Designing a minibinder against an Actinomycetes AB hydrolase-1 domain-containing protein

Here is our target, the hydrolase domain protein: MPIRRRCEETRATWFERIVTRGGVRLSCRDWGGCGRPVVLLHGLAGHAGEWDTLAGALSPRYRVIAVDQRGHGASERFPREVSRAAYVADVVAVLDQLALHRPVLVGQSLGGHTAMLTAAAHPHLAHALVLVEAGPGGPNPRVQAEIGGWLDAWPTPFPSRESAVEFLGGGLVGEGWAAGLEERDGWWPCFDREIMVASLAEIAQRSFWDEWARITCPVLTVLGQSGIISPQESETMLRRLPVATAASVPGAGHDVHLERPAVLRHLIQEFLEENAAPRGPARRPGRGRDRGPGRLRGGGRHLQPPPPA

And here is the starting binder, 65 residues long: MKEEIIEFIAELLSDYIGKPFNKKQEKKAFKKLRKKMKLPDEPYFRFNNEILKEFKKLLKEEAKK

A model of the two together, with the target as the first chain:
């Protein structure tokens, strides 16, 4: 993959959108289109460009928005707040300001955690939820020290882009990670180490099983064969939310979106086709309930369009 | 489906159930699960709580042999 999706080898297929919330600037990659919105949320220390291959493949059918979350990428690097609630409120602001109604929320790792909490806090907001290597488990009391140590081991600035690719895993994984670096007097991350560690404080201290159980939209959880979500956590997720489904991807680790983007695309498209608008054989009495005020009020009242300029 | 992928998925599902079964029992139970529930022959495996419950039942039946 090229480092820059806007490189001379391919025409640009996205443009930047800026969403500001409480003084925090959020940079989004808008892939255009008029289909159902799909919002893509990267993991900790990641960036919106990790989604470029998947987003390009989805954009013929969907309006794809990939977000640089607070503290990451081209967004505000030093936000004053990095609570889970702050990450969630940012997603809501992106949806509201870009007029993204009933989106599919797709998140990897910390971004999956953000997407999960958004769906739990706003039960009629999302059309569907896709988690990639993410779960509600906890407490994880060592996570801040472990991630801090991992970030401290990065030889920043990297002396070349090629050395960064090799260090960050090589191949497609290394290229995906390295695309998030900026060139100055060497190649630097677009995040602050202390902000990254601070963003994990709540996950270190508690679980989010109550939030998981409140989700009402369809859910797909995508797991790498060698990923970080334990079999026990995955079993608990399916048991506590029986409407959820899982998919295990052989040959993939934690970065499924970089390692197996074609498989992830297929899983997402298949899942969304299965959960499209009701078909003619919808023989359920729920058609009467679905035309009730809750759907109209929930969708319209939470995500009102911005006023005309 | 390649035999190694079958063994991988059978082992994966056994881990979710949390019971120690041997690989032969796991493989046989998964092959029966695929047929019984008409699961697709894909490079990944989709599952839900009902599939895990059925796999556990089939594993117990294999362990009795």

The site centres on a target strand, T245 to V249, with helices nearby carrying E235 and L238, and V263, H266, L267, E270 and E274. The binder pairs its own short strand, F45 to F47, with that target strand. Throughout, residues numbered above 200 are the target's, and the rest are the binder's.

Nothing here is measured in a lab: every structure and every effect is a computed prediction. Each step alters the best design so far, which we call the template.

1. We begin with Y to L at position 16 and P to L at position 43. Y16, in the first helix, rests against E235, while the loop residue P43 grazes P250. The pair is predicted to be tolerated, without gain, so the template stays. L16 meets P231, S234 and E235, and L43 reaches V263, but the binder shifts and Y44 loses its packing against H266, perhaps cancelling any benefit.

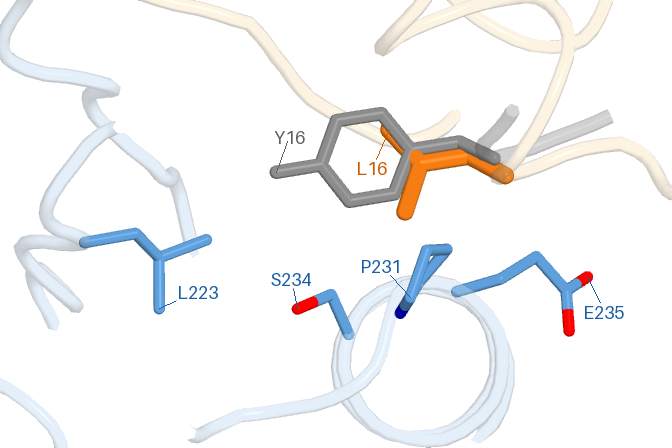
Y to L at position 16, with the old side chain gray, the new one orange, and target residues L223, P231, S234 and E235 blue. Each close-up shows one of several predicted models, with close polar atoms joined by dashes; the description keeps to bonds found in a majority of the models.

2. Next come D to E at position 15 and F to P at position 47. D15 has no lasting target contact; F47 lies against L238, A246 and A247 and shares a backbone hydrogen bond with A246. This is predicted to diminish binding sharply, and we discard it. No reliable pose emerges. Proline lacks a backbone NH, so broken strand pairing is a plausible cause.

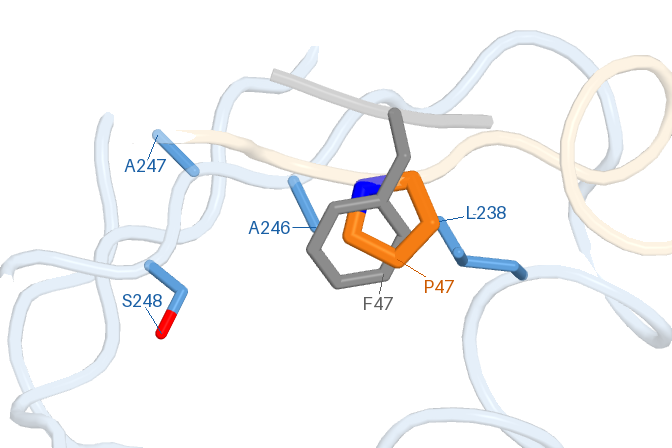
F to P at position 47, overlaid on the template's pose, with target L238, A246, A247 and S248.

3. Now take L to E at position 12 and F to M at position 45. L12 makes no steady contact with the target, and F45 pairs backbone to backbone with S248. The variant is predicted to bind more weakly and is dropped. Its placement is uncertain, though either change might disturb the binder's own hydrophobic packing.

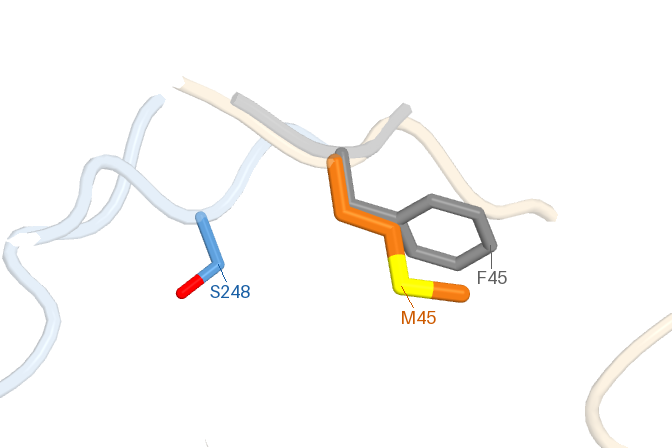
F to M at position 45, beside target S248.

4. Here we have Y to F at position 44 and N to Q at position 49. From its loop, Y44 contacts V263, H266 and L267 and hydrogen-bonds to H266 and E270; N49, in the third helix, touches L238. Predicted binding hardly moves, and the template stands. F44 keeps the packing without the hydrogen bonds, while Q49 adds R239. The ring may matter more than its hydroxyl here.

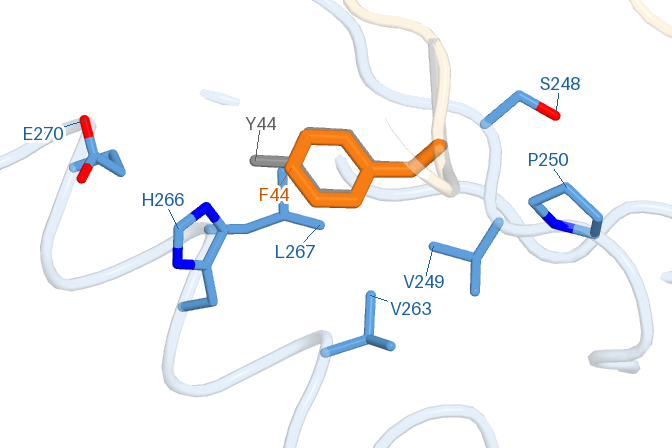
Y to F at position 44, among target V263, H266, L267 and E270.

5. This step combines L to N at position 12, which has no settled target partner, with F to Q at position 45, whose backbone bonds to S248. The combination is expected to hurt badly, so we leave it. It cannot be placed with confidence. Two hydrophobic side chains become polar, possibly weakening support for the binder's strand.

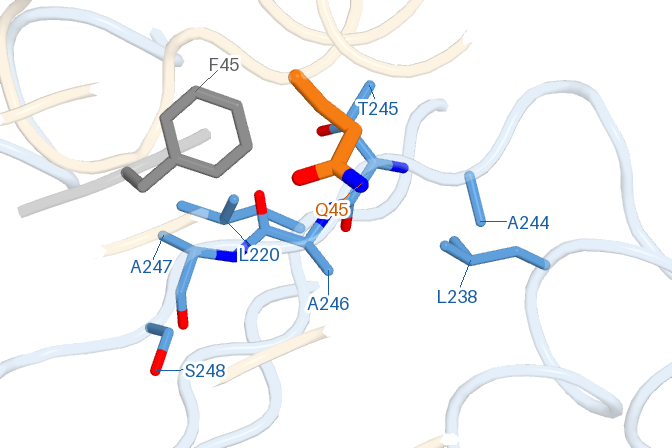
F to Q at position 45, overlaid on the template's pose, with target L220, L238 and A244 to S248.

6. Consider Y to H at position 16 and F to M at position 47. The old rings lie against E235 and against L238, A246 and A247, respectively. These changes are predicted to be damaging, and neither is kept. There is no dependable pose to inspect, but losing two large rings could leave the surfaces less well filled.

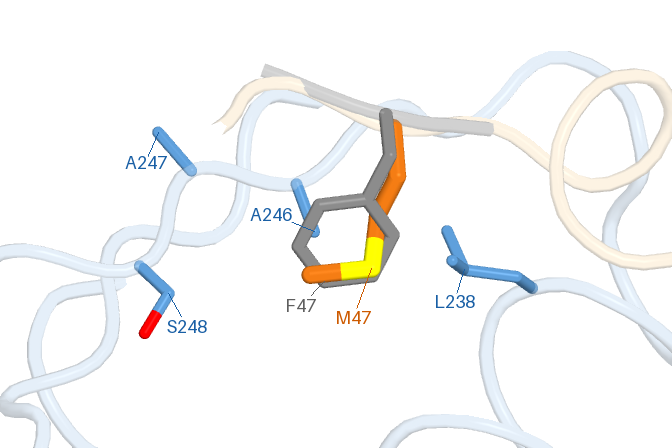
F to M at position 47, near target L238, A246, A247 and S248.

7. Y to L at position 16 returns, alongside R to P at position 46. Y16 touches E235; R46 lies along L267 and forms salt bridges with E270 and E274. Binding is predicted to diminish, and we keep the template. The pose is unresolved. Since L16 is tolerated in step 1, suspicion falls on proline in the middle of the strand.

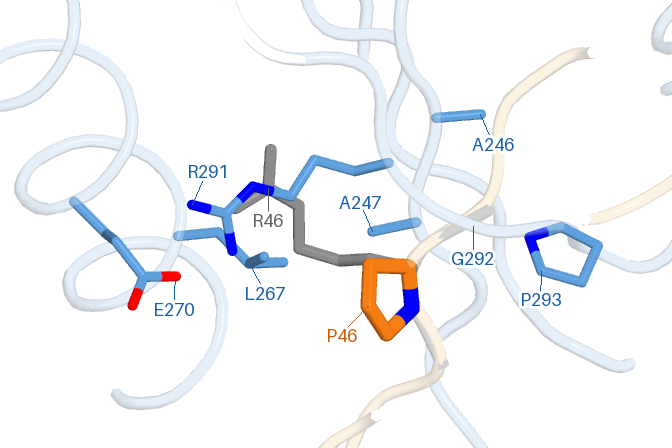
R to P at position 46, with target A246, A247, L267 and E270.

8. We turn to F to E at position 8 and E to R at position 42. F8, in the first helix, leans on Q225, and the loop residue E42 brushes H266. The predicted effect is neutral, so neither carries forward. E8 still meets Q225, R42 forms a salt bridge with E270, and L12 and Y16 gain contacts with Q225 and L223. These additions do not explain the flat result.

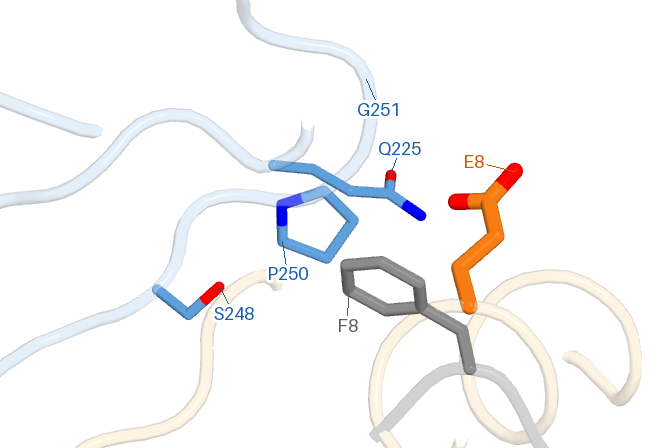
F to E at position 8, near target Q225, S248, P250 and G251.

9. Now comes L to N at position 12, with R to F at position 46. L12 has no regular target contact, while R46 engages L267, E270 and E274. Both together are predicted to be tolerated, and the template is unchanged. In a shifted pose, N12 hydrogen-bonds to S248 and F46 spreads over residues including L220, A247 and L267. The salt bridges go, as do the hydrogen bonds from Y44 to E270 and F45 to S248, suggesting an even trade.

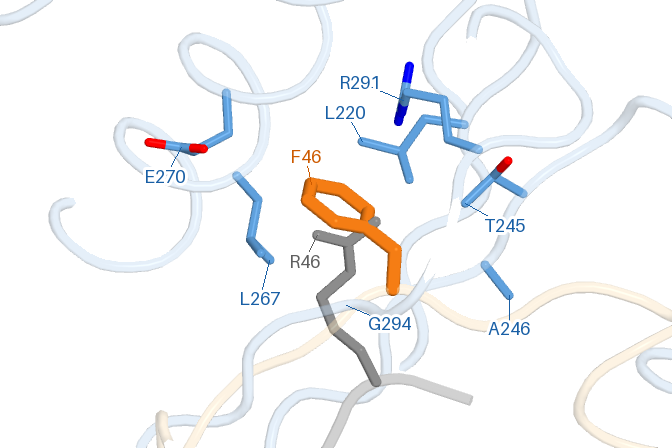
R to F at position 46, with target L220, T245, L267 and E270.

10. Two strand neighbours change: F to Y at position 45, the backbone partner of S248, and R to Y at position 46, which bridges to E270 and E274. This is expected to hurt, and we set it aside. No trustworthy pose is found. Since an aromatic residue at 46 is tolerated in step 9, the hydroxyl at 45 may be responsible, though it is not tested alone.

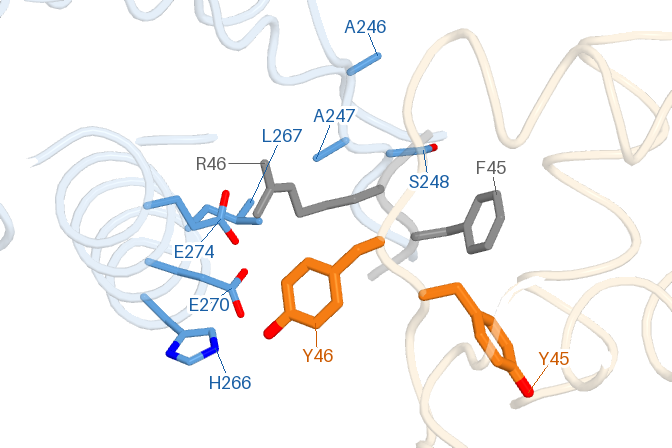
F to Y at position 45 and R to Y at position 46, overlaid on the template's pose, with target S248, L267, E270 and E274.

11. In the first helix, we make F to Y at position 8 and Y to M at position 16. The old residues touch Q225 and E235, respectively. The design is predicted to bind far more tightly and becomes the template. Y8 keeps Q225, adds P250 and hydrogen-bonds to S248; M16 lies against P231 and E235; and D15 gains a backbone hydrogen bond to Q232. A new hydroxyl and a flexible hydrophobic chain may seat the helix better, but we cannot divide the credit.

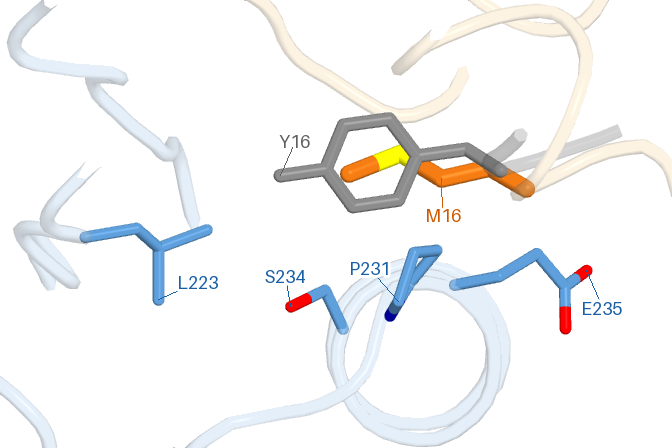
Y to M at position 16, with target L223, P231, S234 and E235.

12. On this template we try Y to F at position 44 and F to H at position 45. Y44 contacts V249, V263, H266 and L267, hydrogen-bonding to H266 and E270, and F45 pairs with S248. The result is predicted to be severely damaging and is not kept. F44 touches only V249, P250 and V263, H45 loses the backbone bond, and R46 leaves L267. Given step 4, histidine is the likelier culprit, although the template differs.

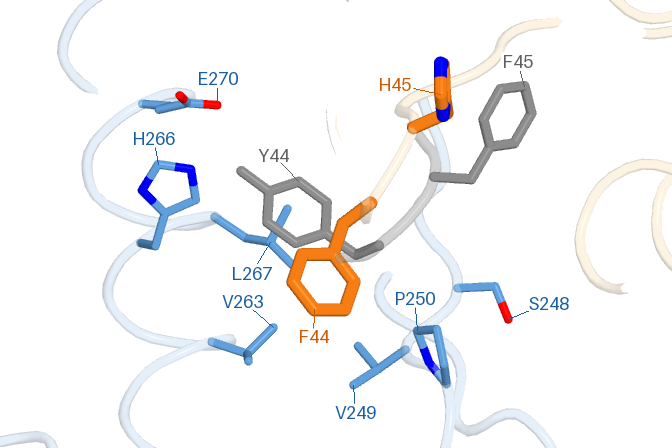
Y to F at position 44 and F to H at position 45, with target S248, V249, P250, V263 and H266.

13. Next are F to I at position 45, paired with S248, and N to S at position 49, resting on L238. Much weaker binding is predicted, so the template holds. Yet I45 retains the backbone bond and S49 still touches L238. The contacts do not account for this loss.

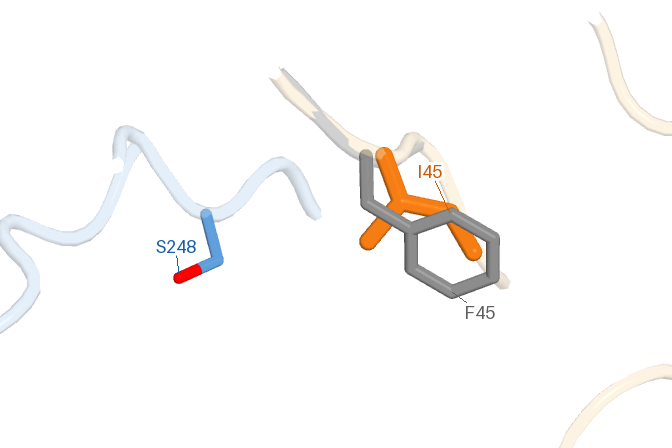
F to I at position 45, beside target S248.

14. F to I at position 45 now accompanies R to I at position 46. F45 bonds to S248; R46 contacts A247 and L267 and bridges to E270 and E274. The pair is predicted to diminish binding, and we drop it. I45 keeps its bond, but I46 touches only L267, and Y44 loses its hydrogen bond to E270. Lost polar contacts may contribute, as may I45, which is shared with step 13.

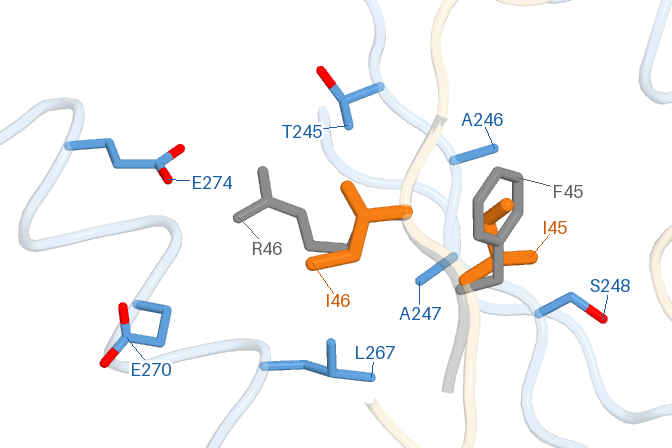
F to I at position 45 and R to I at position 46, with target A247, S248, L267, E270 and E274.

15. We move to I to D at position 5 and L to A at position 59. I5, in the first helix, touches P250; L59, in the third, has no stable target contact. Together they are predicted to boost binding, giving us a new template. D5 still meets P250 and A59 gains no partner, while M16 picks up S234 and L52 leaves L238. The contacts offer no clear reason, and neither change is isolated.

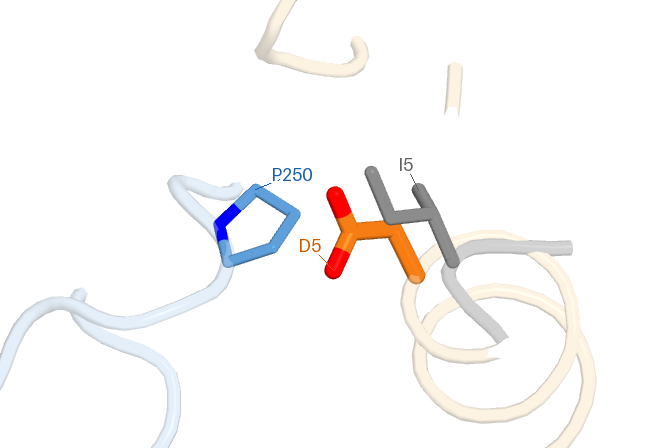
I to D at position 5, beside target P250.

16. Take Q to E at position 25 and N to K at position 49. Q25, in the second helix, makes no consistent target contact, and N49 sits against L238. Binding is predicted to stay about level, so the template remains. E25 finds no partner, and K49 only skims L238, R239 and P242, suggesting that close packing at 49 is not essential.

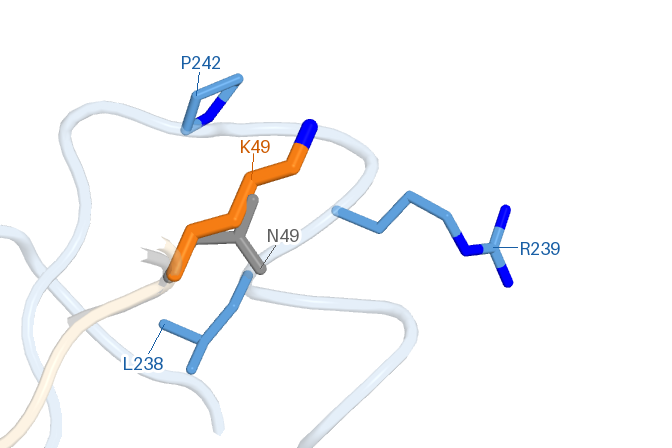
N to K at position 49, near target L238, R239 and P242.

The best design comes from step 15. It carries D5, Y8, M16 and A59, has a confidently modelled interface, and is predicted to bind far more tightly than the start. Its sequence is: MKEEDIEYIAELLSDMIGKPFNKKQEKKAFKKLRKKMKLPDEPYFRFNNEILKEFKKLAKEEAKK

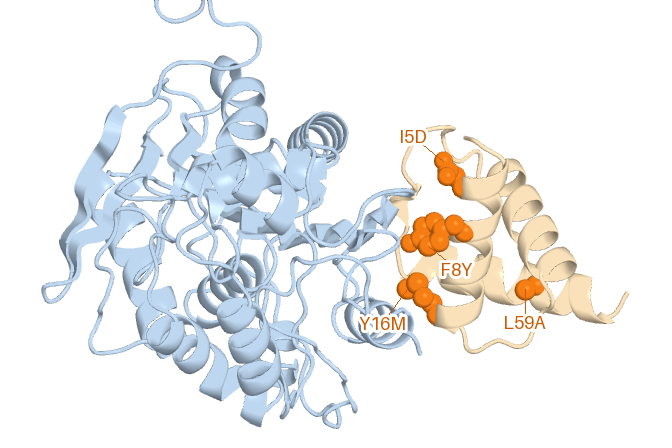
The whole final complex, with the target pale blue, the binder pale orange, and side chains that differ from the start as orange spheres.

So what does this target want? The predictions favor a binder strand paired with S248 and A246, with phenylalanine at both 45 and 47, the latter covering L238. They favor an aromatic ring at 44 against V263, H266 and L267, and arginine at 46 facing E270 and E274, although phenylalanine there is tolerated alongside N12.

In the first helix, the largest predicted gain comes jointly from tyrosine at 8, reaching S248, and methionine at 16, lying against P231 and E235. D5 and A59 together are expected to help further, for unclear reasons.

The predictions argue against proline in the strand and against replacing F45 or F47. Every variant that does so fares worse, though always with a second change present.